The binder covers a largely helical surface of an RxLR effector protein from Phytophthora parasitica, where exposed hydrophobic side chains lie among charged and polar ones. All structures and outcomes here are model predictions, and experiments might disagree.

Target: MERKLDPYTLLLLAIKKQVFIDVQVAEMINSAKQDIHTGSIASKMEEAQFLKWSKDGNSDEGLSKRLGLNKAGDNLFESPMWGTWSVYVESLLKDPYESLVLVLKRTGSHEVDAVRMVNTAKLDSRTKSIAENMEELQFQKWLADGKKPRGNLQST

Starting binder: GEEEFEKILEELKGNFKENLEEISEEVKEEGFDEEEITEDIKEIYEDVKEDDEDGEDEEEVVKEFAEEVKKDPAFRILLKIFKKYRDAIKKVRR

The two are predicted to dock like this:
Amino acid sequence: MERKLDPYTLLLLAIKKQVFIDVQVAEMINSAKQDIHTGSIASKMEEAQFLKWSKDGNSDEGLSKRLGLNKAGDNLFESPMWGTWSVYVESLLKDPYESLVLVLKRTGSHEVDAVRMVNTAKLDSRTKSIAENMEELQFQKWLADGKKPRGNLQST
Amino acid sequence: GEEEFEKILEELKGNFKENLEEISEEVKEEGFDEEEITEDIKEIYEDVKEDDEDGEDEEEVVKEFAEEVKKDPAFRILLKIFKKYRDAIKKVRR
């Protein structure tokens, strides 16, 4: 029988049982990830959270909703949870831009909306770095699709 | 009441990085207490277990987890912050 828990996952579950929900745990992790003194410890906690989400079968869309990203609208990249969601998606060996486009399509939007979000976020210093990374992934997706980007914007 | 609970929750969340730093320094000075770690793991396991199969030995599971983390300072640091947060929350709920 596989062991359902490792020690870090067990500790994460204990923290959550004390009344912290997924978003609050992610906020605590994020506050400590960027610091050289706490970053390695915070990353172990994050890995456990991602493992738990994966074992629970969270889809990209389902987790985006659990993290409140479905309510962010055009301010998606400003949300602190964007970083958490995108790193989770990468931990599943998926491309965050492709995953974003798929989530948008399933909710009645289109890739052109993702393109607009990226272009808008490039104009804001708070989100410019995120937007430039997403633009690189956007380019890589279009190359992998075997086509130059011109075909995706026919309505313009 | 509930307002006091929300204040404590926000304080614990907001101070997480600082509390982690402080506890990390404490762990560097204290060394490992393997029996304490094993007892703490057992306590946590009792709190969160819900879907264990019949025939699974709690002592065996706890021992396996303890062996994985016997000399893991990161786990001990996280365990200490968990206990601090649990104690703070229990005081408010009481």
């Amino acid at each position: 029988m596989e062991r359902k828990l490792d020690p870090y996952t067990l500790l994460l579950l204990a923290i959550k049982k004390q009344v912290f929900i997924d978003v609050q745990v992610a906020e605590m992790i994020n506050s400590a990830k960027q610091d050289i003194h706490t970053g390695s410890i915070a990353s172990k906690m994050e890995e456990a959270q991602f493992l738990k989400w994966s074992k629970d079968g969270n889809s990209d869309e389902g987790l985006s909703k659990r993290l409140g990203l479905n309510k962010a609208g055009d301010n998606l990249f400003e949300s602190p949870m964007w970083g958490t969601w995108s790193v989770y998606v990468e931990s599943l060996l998926k491309d965050p831009y492709e995953s974003l486009v798929l989530v948008l399509k399933r909710t009645g939007s289109h890739e052109v909306d993702a393109v607009r979000m990226v272009n808008t976020a490039k104009l804001d210093s708070r989100t410019k770095s995120i937007a430039e990374n997403m633009e690189e992934l956007q380019f890589q997706k279009w190359l992998a699709d075997g086509k130059k980007p011109r075909g995706n914007l026919q309505s313009t | 009441g509930e307002e006091e609970f929300e204040k404590i929750l926000e304080e614990l969340k907001g101070n997480f990085k600082e509390n982690l730093e402080e506890i990390s320094e404490e762990v560097k000075e204290e060394g490992f207490d393997e029996e304490e770690i094993t007892e703490d793991i057992k306590e946590i396991y009792e709190d969160v277990k819900e879907d264990d199969e019949d025939g699974e030995d709690e002592e065996e599971v706890v021992k396996e987890f303890a062996e994985e983390v016997k000399k893991d300072p990161a786990f001990r640091i996280l365990l200490k912050i968990f206990k601090k947060y649990r104690d703070a929350i229990k005081k408010v709920r009481r």

Each round mutates the parent sequence, meaning the best binder so far.

## Round 1: Phe75Leu and Tyr85Met

Set against the starting sequence, this variant is a stronger predicted binder. Both mutations replace aromatic rings in helix 4. Leu75 still packs against target Pro7 and Tyr8, though it gives up Leu11 and a backbone hydrogen bond to Tyr8. Met85 keeps target Phe20 and adds Met28, perhaps because its flexible chain fits between them. Both mutations are carried forward.

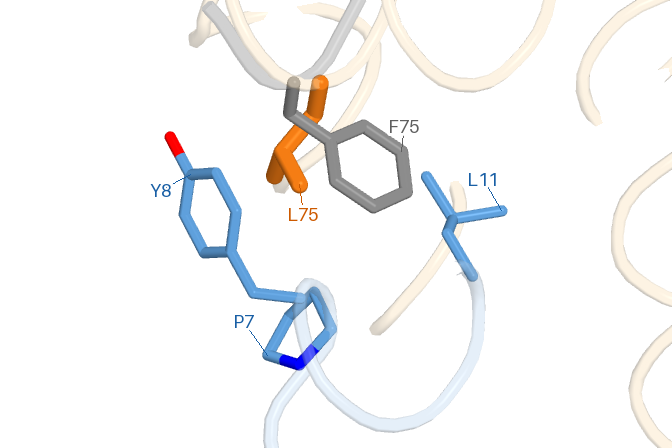
Phe75Leu beside target Pro7, Tyr8 and Leu11, with the old side chain gray, the new one orange and target residues blue. Only one of the repeated predictions is pictured each time, with dashes for its possible hydrogen bonds; the text counts only contacts that most of the models share.

## Round 2: Gly1Ser and Ile44Leu

In this variant, predicted recognition of the target is poorer than in the parent. Position 1 makes no lasting contact either way. In helix 2, Ile44 touches target Leu10 and Ala14, whereas Leu44 retains only Ala14, and binder Val48 also loses Leu10. New salt bridges elsewhere apparently cannot offset the looser packing.

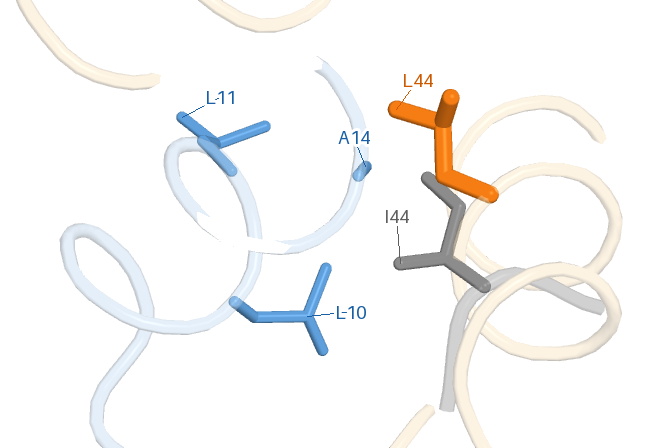
Ile44Leu with target Leu10, Leu11 and Ala14.

## Round 3: Phe16Tyr and Ile89Leu

This pair is predicted to be highly detrimental to binding, and the variant cannot be placed reliably on the target. In the parent, Phe16 of helix 1 rests against target Met28, Ala32 and Met45, while Ile89 of helix 4 touches Gln18. A hydroxyl may suit that nonpolar patch poorly, but either mutation could be responsible.

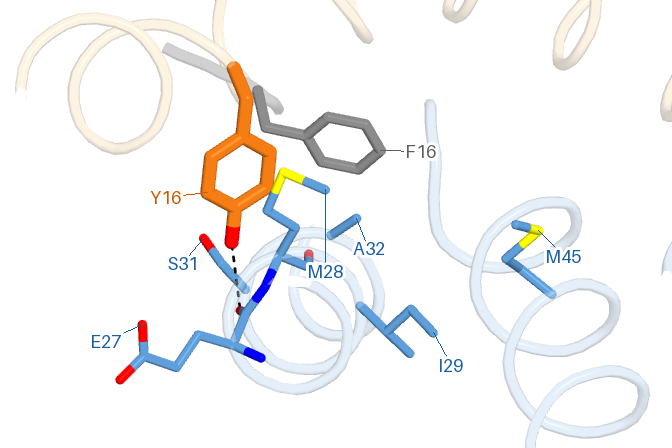
Phe16Tyr among target residues including Met28, Ala32 and Met45.

## Round 4: Leu9Lys and Lys13Val

The variant is modelled as a stronger binder than its parent. In helix 1, Lys9 preserves the contact with target Phe20 and adds packing and a backbone hydrogen bond with Val19. Val13 sacrifices a salt bridge to target Glu27, but keeps Gln24 and Met28 and gains Phe20. Closer enclosure of that exposed ring may explain the gain. Both mutations join the parent sequence.

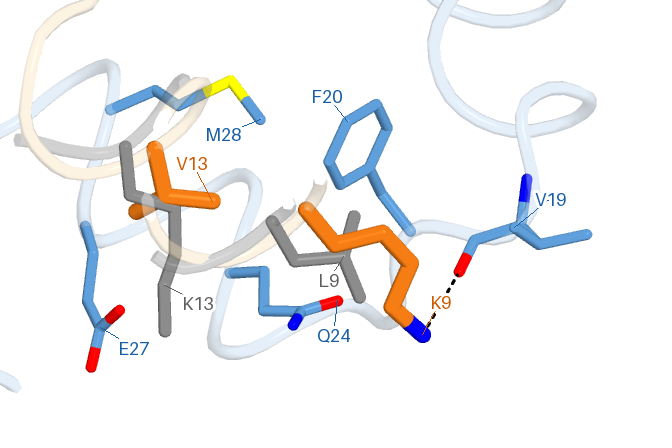
Lys13Val and Leu9Lys with target Val19, Phe20, Gln24, Glu27 and Met28.

## Round 5: Glu21Gln and Arg86Asp

Computed recognition is about equal to the parent's. Glu21 in helix 1 sits near the like-charged target Asp35, whereas Gln21 hydrogen-bonds to it and touches Thr38. However, binder Lys17 loses its salt bridge to Asp35, and Asp86 only grazes target Gln18, against which Arg86 packs. Gains and losses may cancel, and the parent stays.

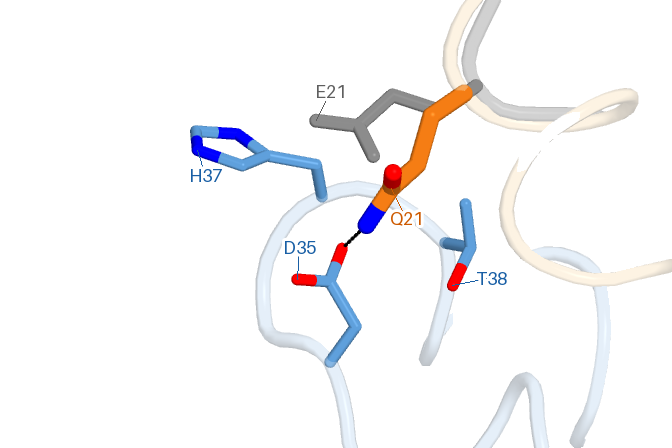
Glu21Gln near target Asp35, His37 and Thr38.

## Round 6: Phe5Tyr and Glu56Ile

These mutations are expected to harm binding. Phe5 in helix 1 packs against target Val19, but Tyr5 only brushes it and Gln18. Loop residue Glu56 forms a salt bridge with target Arg3, which uncharged Ile56 cannot replace. Both ends of the interface seem to loosen.

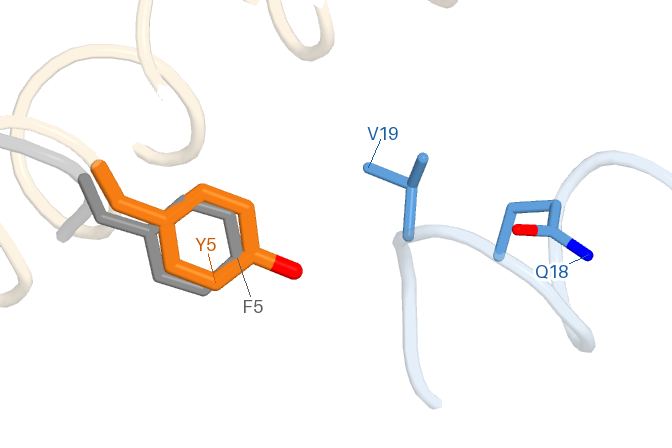
Phe5Tyr beside target Gln18 and Val19.

## Round 7: Asp47Tyr and Asp72Val

This variant is a weaker predicted binder than the parent. Tyr47 in helix 2 keeps the backbone hydrogen bond to target Lys17 and adds packing with Ala14, Lys17 and Gln18. Loop residue Val72 touches target Ile41 but cannot hydrogen-bond to Tyr8 as Asp72 does. The binder shifts and its Phe16 loses target Ala32 and Met45, so the new contacts may come at the expense of better ones.

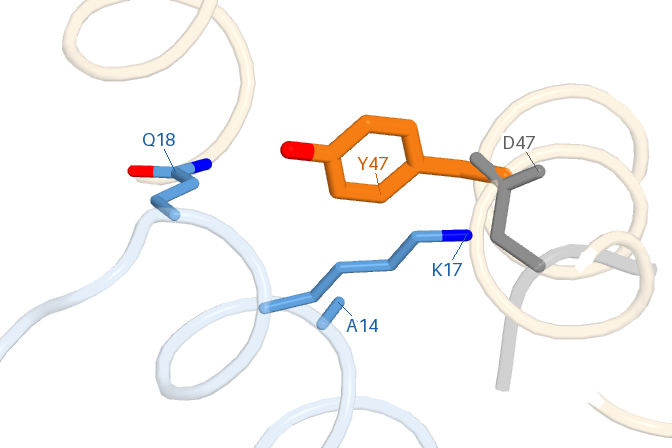
Asp47Tyr with target Ala14, Lys17 and Gln18, the old binder overlaid on the new pose.

## Round 8: Val13Trp, Leu20Ser, Glu60Tyr and Val61Trp

Predicted recognition is far poorer, with no dependable binding pose. Tryptophan may overcrowd the space Val13 occupies by target Phe20, Gln24 and Met28, while serine removes the hydrophobic bulk that Leu20 sets against target Thr38 and Ile41. In helix 3, the parent's Glu60 has no stable contact and Val61 only grazes target Arg3. No single cause can be isolated.

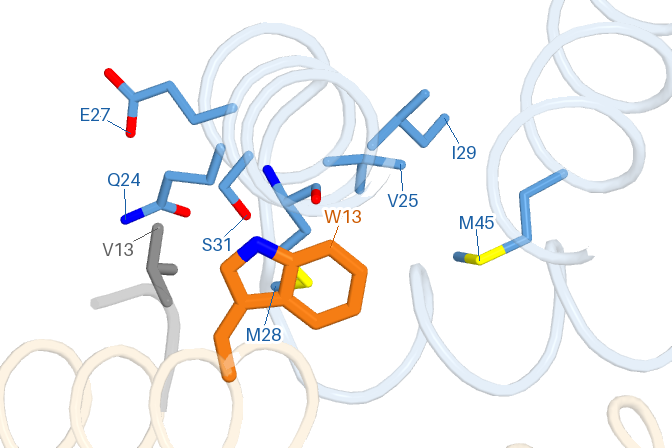
Val13Trp overlaid on the parent's pose, near target residues including Gln24, Glu27 and Met28.

## Round 9: Arg86Val and Ile89Phe

This helix 4 pair is predicted to damage binding severely. Val86 loses arginine's contact with target Gln18, and Phe89 trades Gln18 for Val19 while keeping Phe20. Binder Phe82 also loses Gln18, and Leu78 loses target Leu11. Since Asp86 was tolerated in round 5, the larger ring at 89 is a plausible, though unproven, cause.

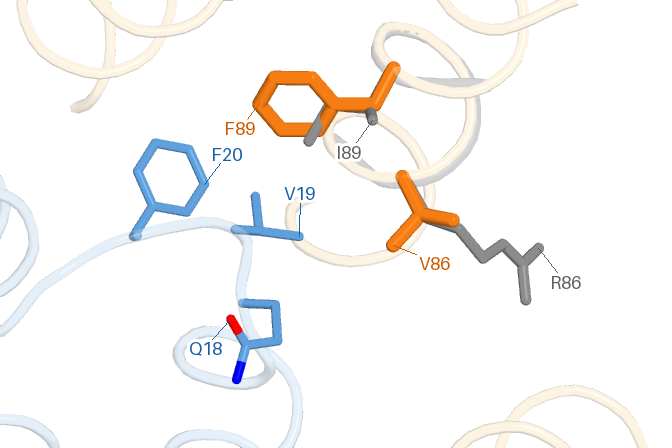
Ile89Phe and Arg86Val with target Gln18, Val19 and Phe20.

## Round 10: Leu20Tyr and Val48Ala

The variant is a much weaker binder in the model and finds no convincing pose. Alanine shortens the helix 2 side chain that covers target Leu10, Leu13 and Ala14, possibly leaving a gap. Tyrosine may be too bulky where Leu20 meets target Thr38 and Ile41.

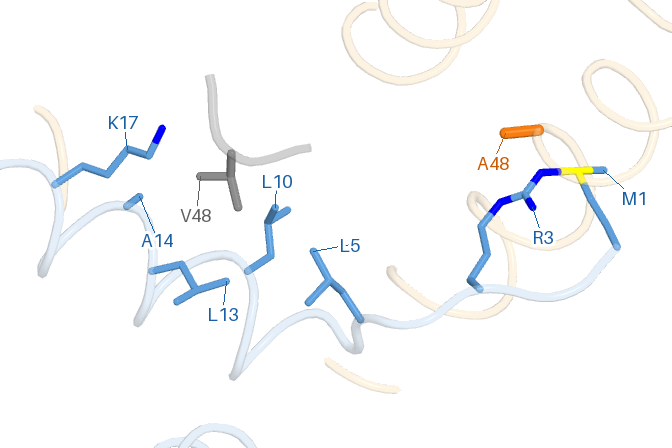
Val48Ala overlaid on the parent's pose, near target residues including Leu10, Leu13 and Ala14.

## Round 11: Leu12Tyr, Asp52Arg, Leu79Phe and Arg86Asn

Computed recognition falls far below the parent's, and the binder docks differently. Tyr12 loses leucine's contact with target Phe20, Asn86 moves from target Gln18 to Phe20, and loop position 52 remains unengaged. Leu79 only grazes target Leu11, whereas Phe79 packs against Leu11, Ala14, Ile15 and Gln18. Binder Phe82 covers much of that patch in the parent, so the new ring may displace helix 4.

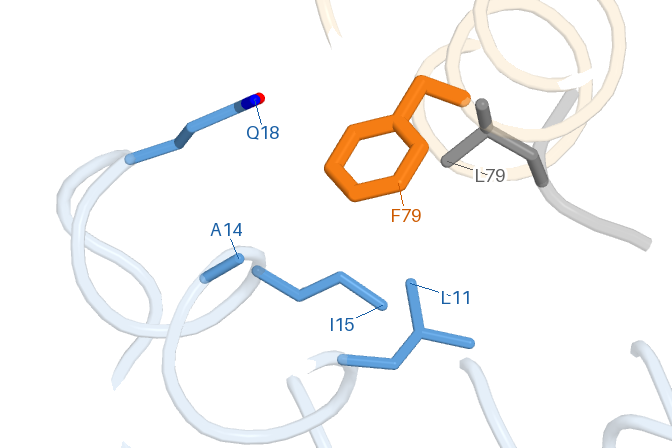
Leu79Phe with target Leu11, Ala14, Ile15 and Gln18, the old binder overlaid on the new pose.

## Round 12: Leu75Tyr and Leu79Ile

These mutations are expected to be very harmful to binding. Tyr75 keeps target Pro7 and Tyr8, adds Leu11 and Ile41, and hydrogen-bonds to Tyr8, while Ile79 loses its slight touch on Leu11. As in round 7, the pose shifts and binder Phe16 leaves target Ala32 and Met45. A richer set of local contacts can accompany a poorer overall fit.

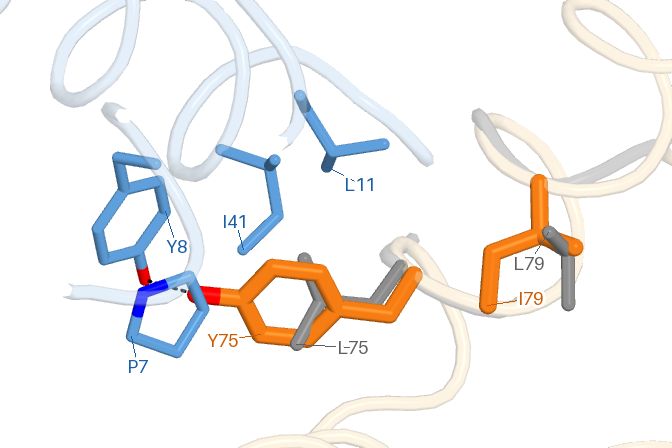
Leu75Tyr and Leu79Ile with target Pro7, Tyr8, Leu11 and Ile41, the old binder overlaid on the new pose.

## Round 13: Lys9Ala, Glu21Lys, Phe82Leu and Asp87Arg

This variant is a stronger predicted binder than the parent. Lys21 replaces repulsion with a salt bridge to target Asp35, taking over from binder Lys17, and touches Thr38. Ala9 still meets target Val19 and Phe20 without lysine's hydrogen bond. Leu82 covers target Ala14, Ile15 and Gln18 just as phenylalanine does, and position 87 remains unengaged. The charge reversal at 21 is an appealing explanation, but is not tested alone. All four are carried forward.

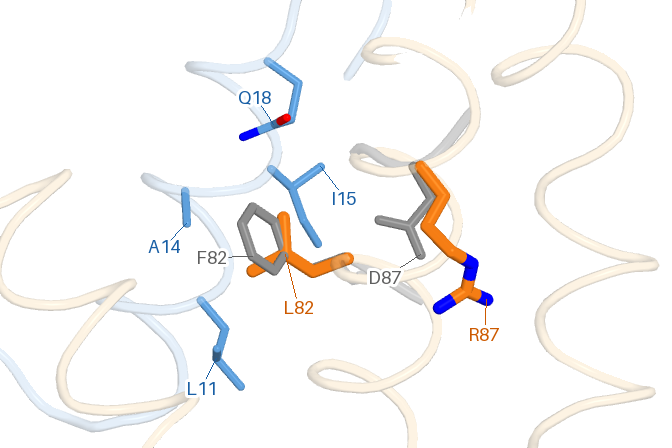
Phe82Leu and Asp87Arg, shown with target Leu11, Ala14, Ile15 and Gln18.

## Round 14: Asp51Tyr and Ile77Val

Predicted recognition roughly matches the parent's. Loop residue Tyr51 reaches target Leu13, where aspartate has no stable contact, and Val77 in helix 4 preserves the packing on target Ile41. Binder Phe65 gains target Leu11 but loses Leu5 and Asp6, suggesting an even exchange. Neither mutation is kept.

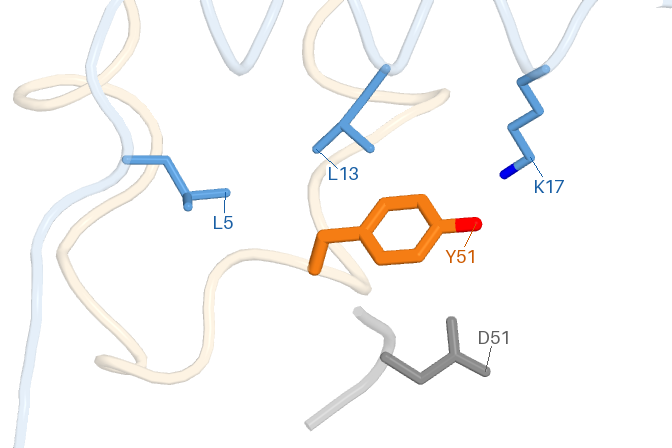
Asp51Tyr with target Leu5, Leu13 and Lys17, the old binder overlaid on the new pose.

## Round 15: Ser24Gln and Val48Ile

This pair is predicted to be neutral for binding. Unlike serine, Gln24 in helix 1 reaches the target, hydrogen-bonding to the His37 backbone and touching Ile41. Ile48 covers target Leu10, Leu13 and Ala14 as valine does. Losses elsewhere, including binder Ile44's contact with Leu10, may offset the gains. The parent is retained.

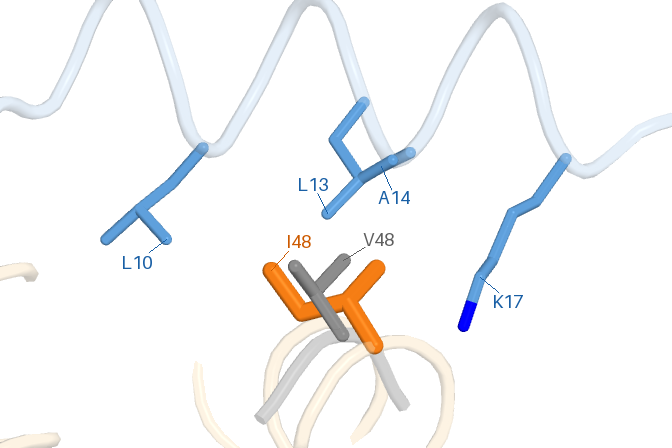
Val48Ile with target Leu10, Leu13, Ala14 and Lys17.

## What the predictions favor

The best design comes from round 13. It carries Leu9Ala, Lys13Val, Glu21Lys, Phe75Leu, Phe82Leu, Tyr85Met and Asp87Arg, and is predicted to bind far better than the start, with a confidently modelled interface.

Final binder: GEEEFEKIAEELVGNFKENLKEISEEVKEEGFDEEEITEDIKEIYEDVKEDDEDGEDEEEVVKEFAEEVKKDPALRILLKILKKMRRAIKKVRR

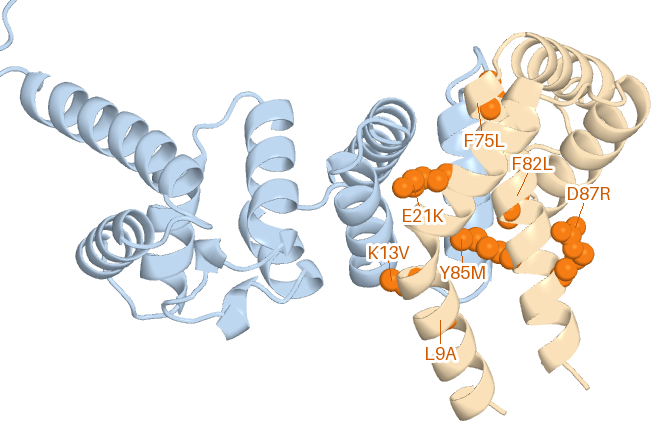
The final complex, with the target pale blue, the binder pale orange and side chains that differ from the start as orange spheres.

The predictions favor a closely fitted, mostly hydrophobic face. In helix 1, compact Ala9 and Val13 join Leu12 around target Phe20, Phe16 covers target Met28, Ala32 and Met45, and Leu20 meets target Thr38. Binder Ile44, Val48 (or isoleucine) and Phe65 surround target Leu10. Helix 4 does best with nonaromatic side chains at Leu75, Leu78, Leu79, Leu82, Met85 and Ile89, along the target surface from Pro7 to Phe20. At the edges, the favored design has a positive charge at 21 facing target Asp35 and a hydrogen-bonding Asp72 beside target Tyr8.

Because mutations come in groups, individual preferences remain inferences. With that caution, the predictions argue against new aromatic bulk at binder positions 12, 13, 20, 75, 79 and 89, a hydroxyl on Phe16, smaller side chains at 20 and 48, and any added contact that pulls the binder away from its established packing.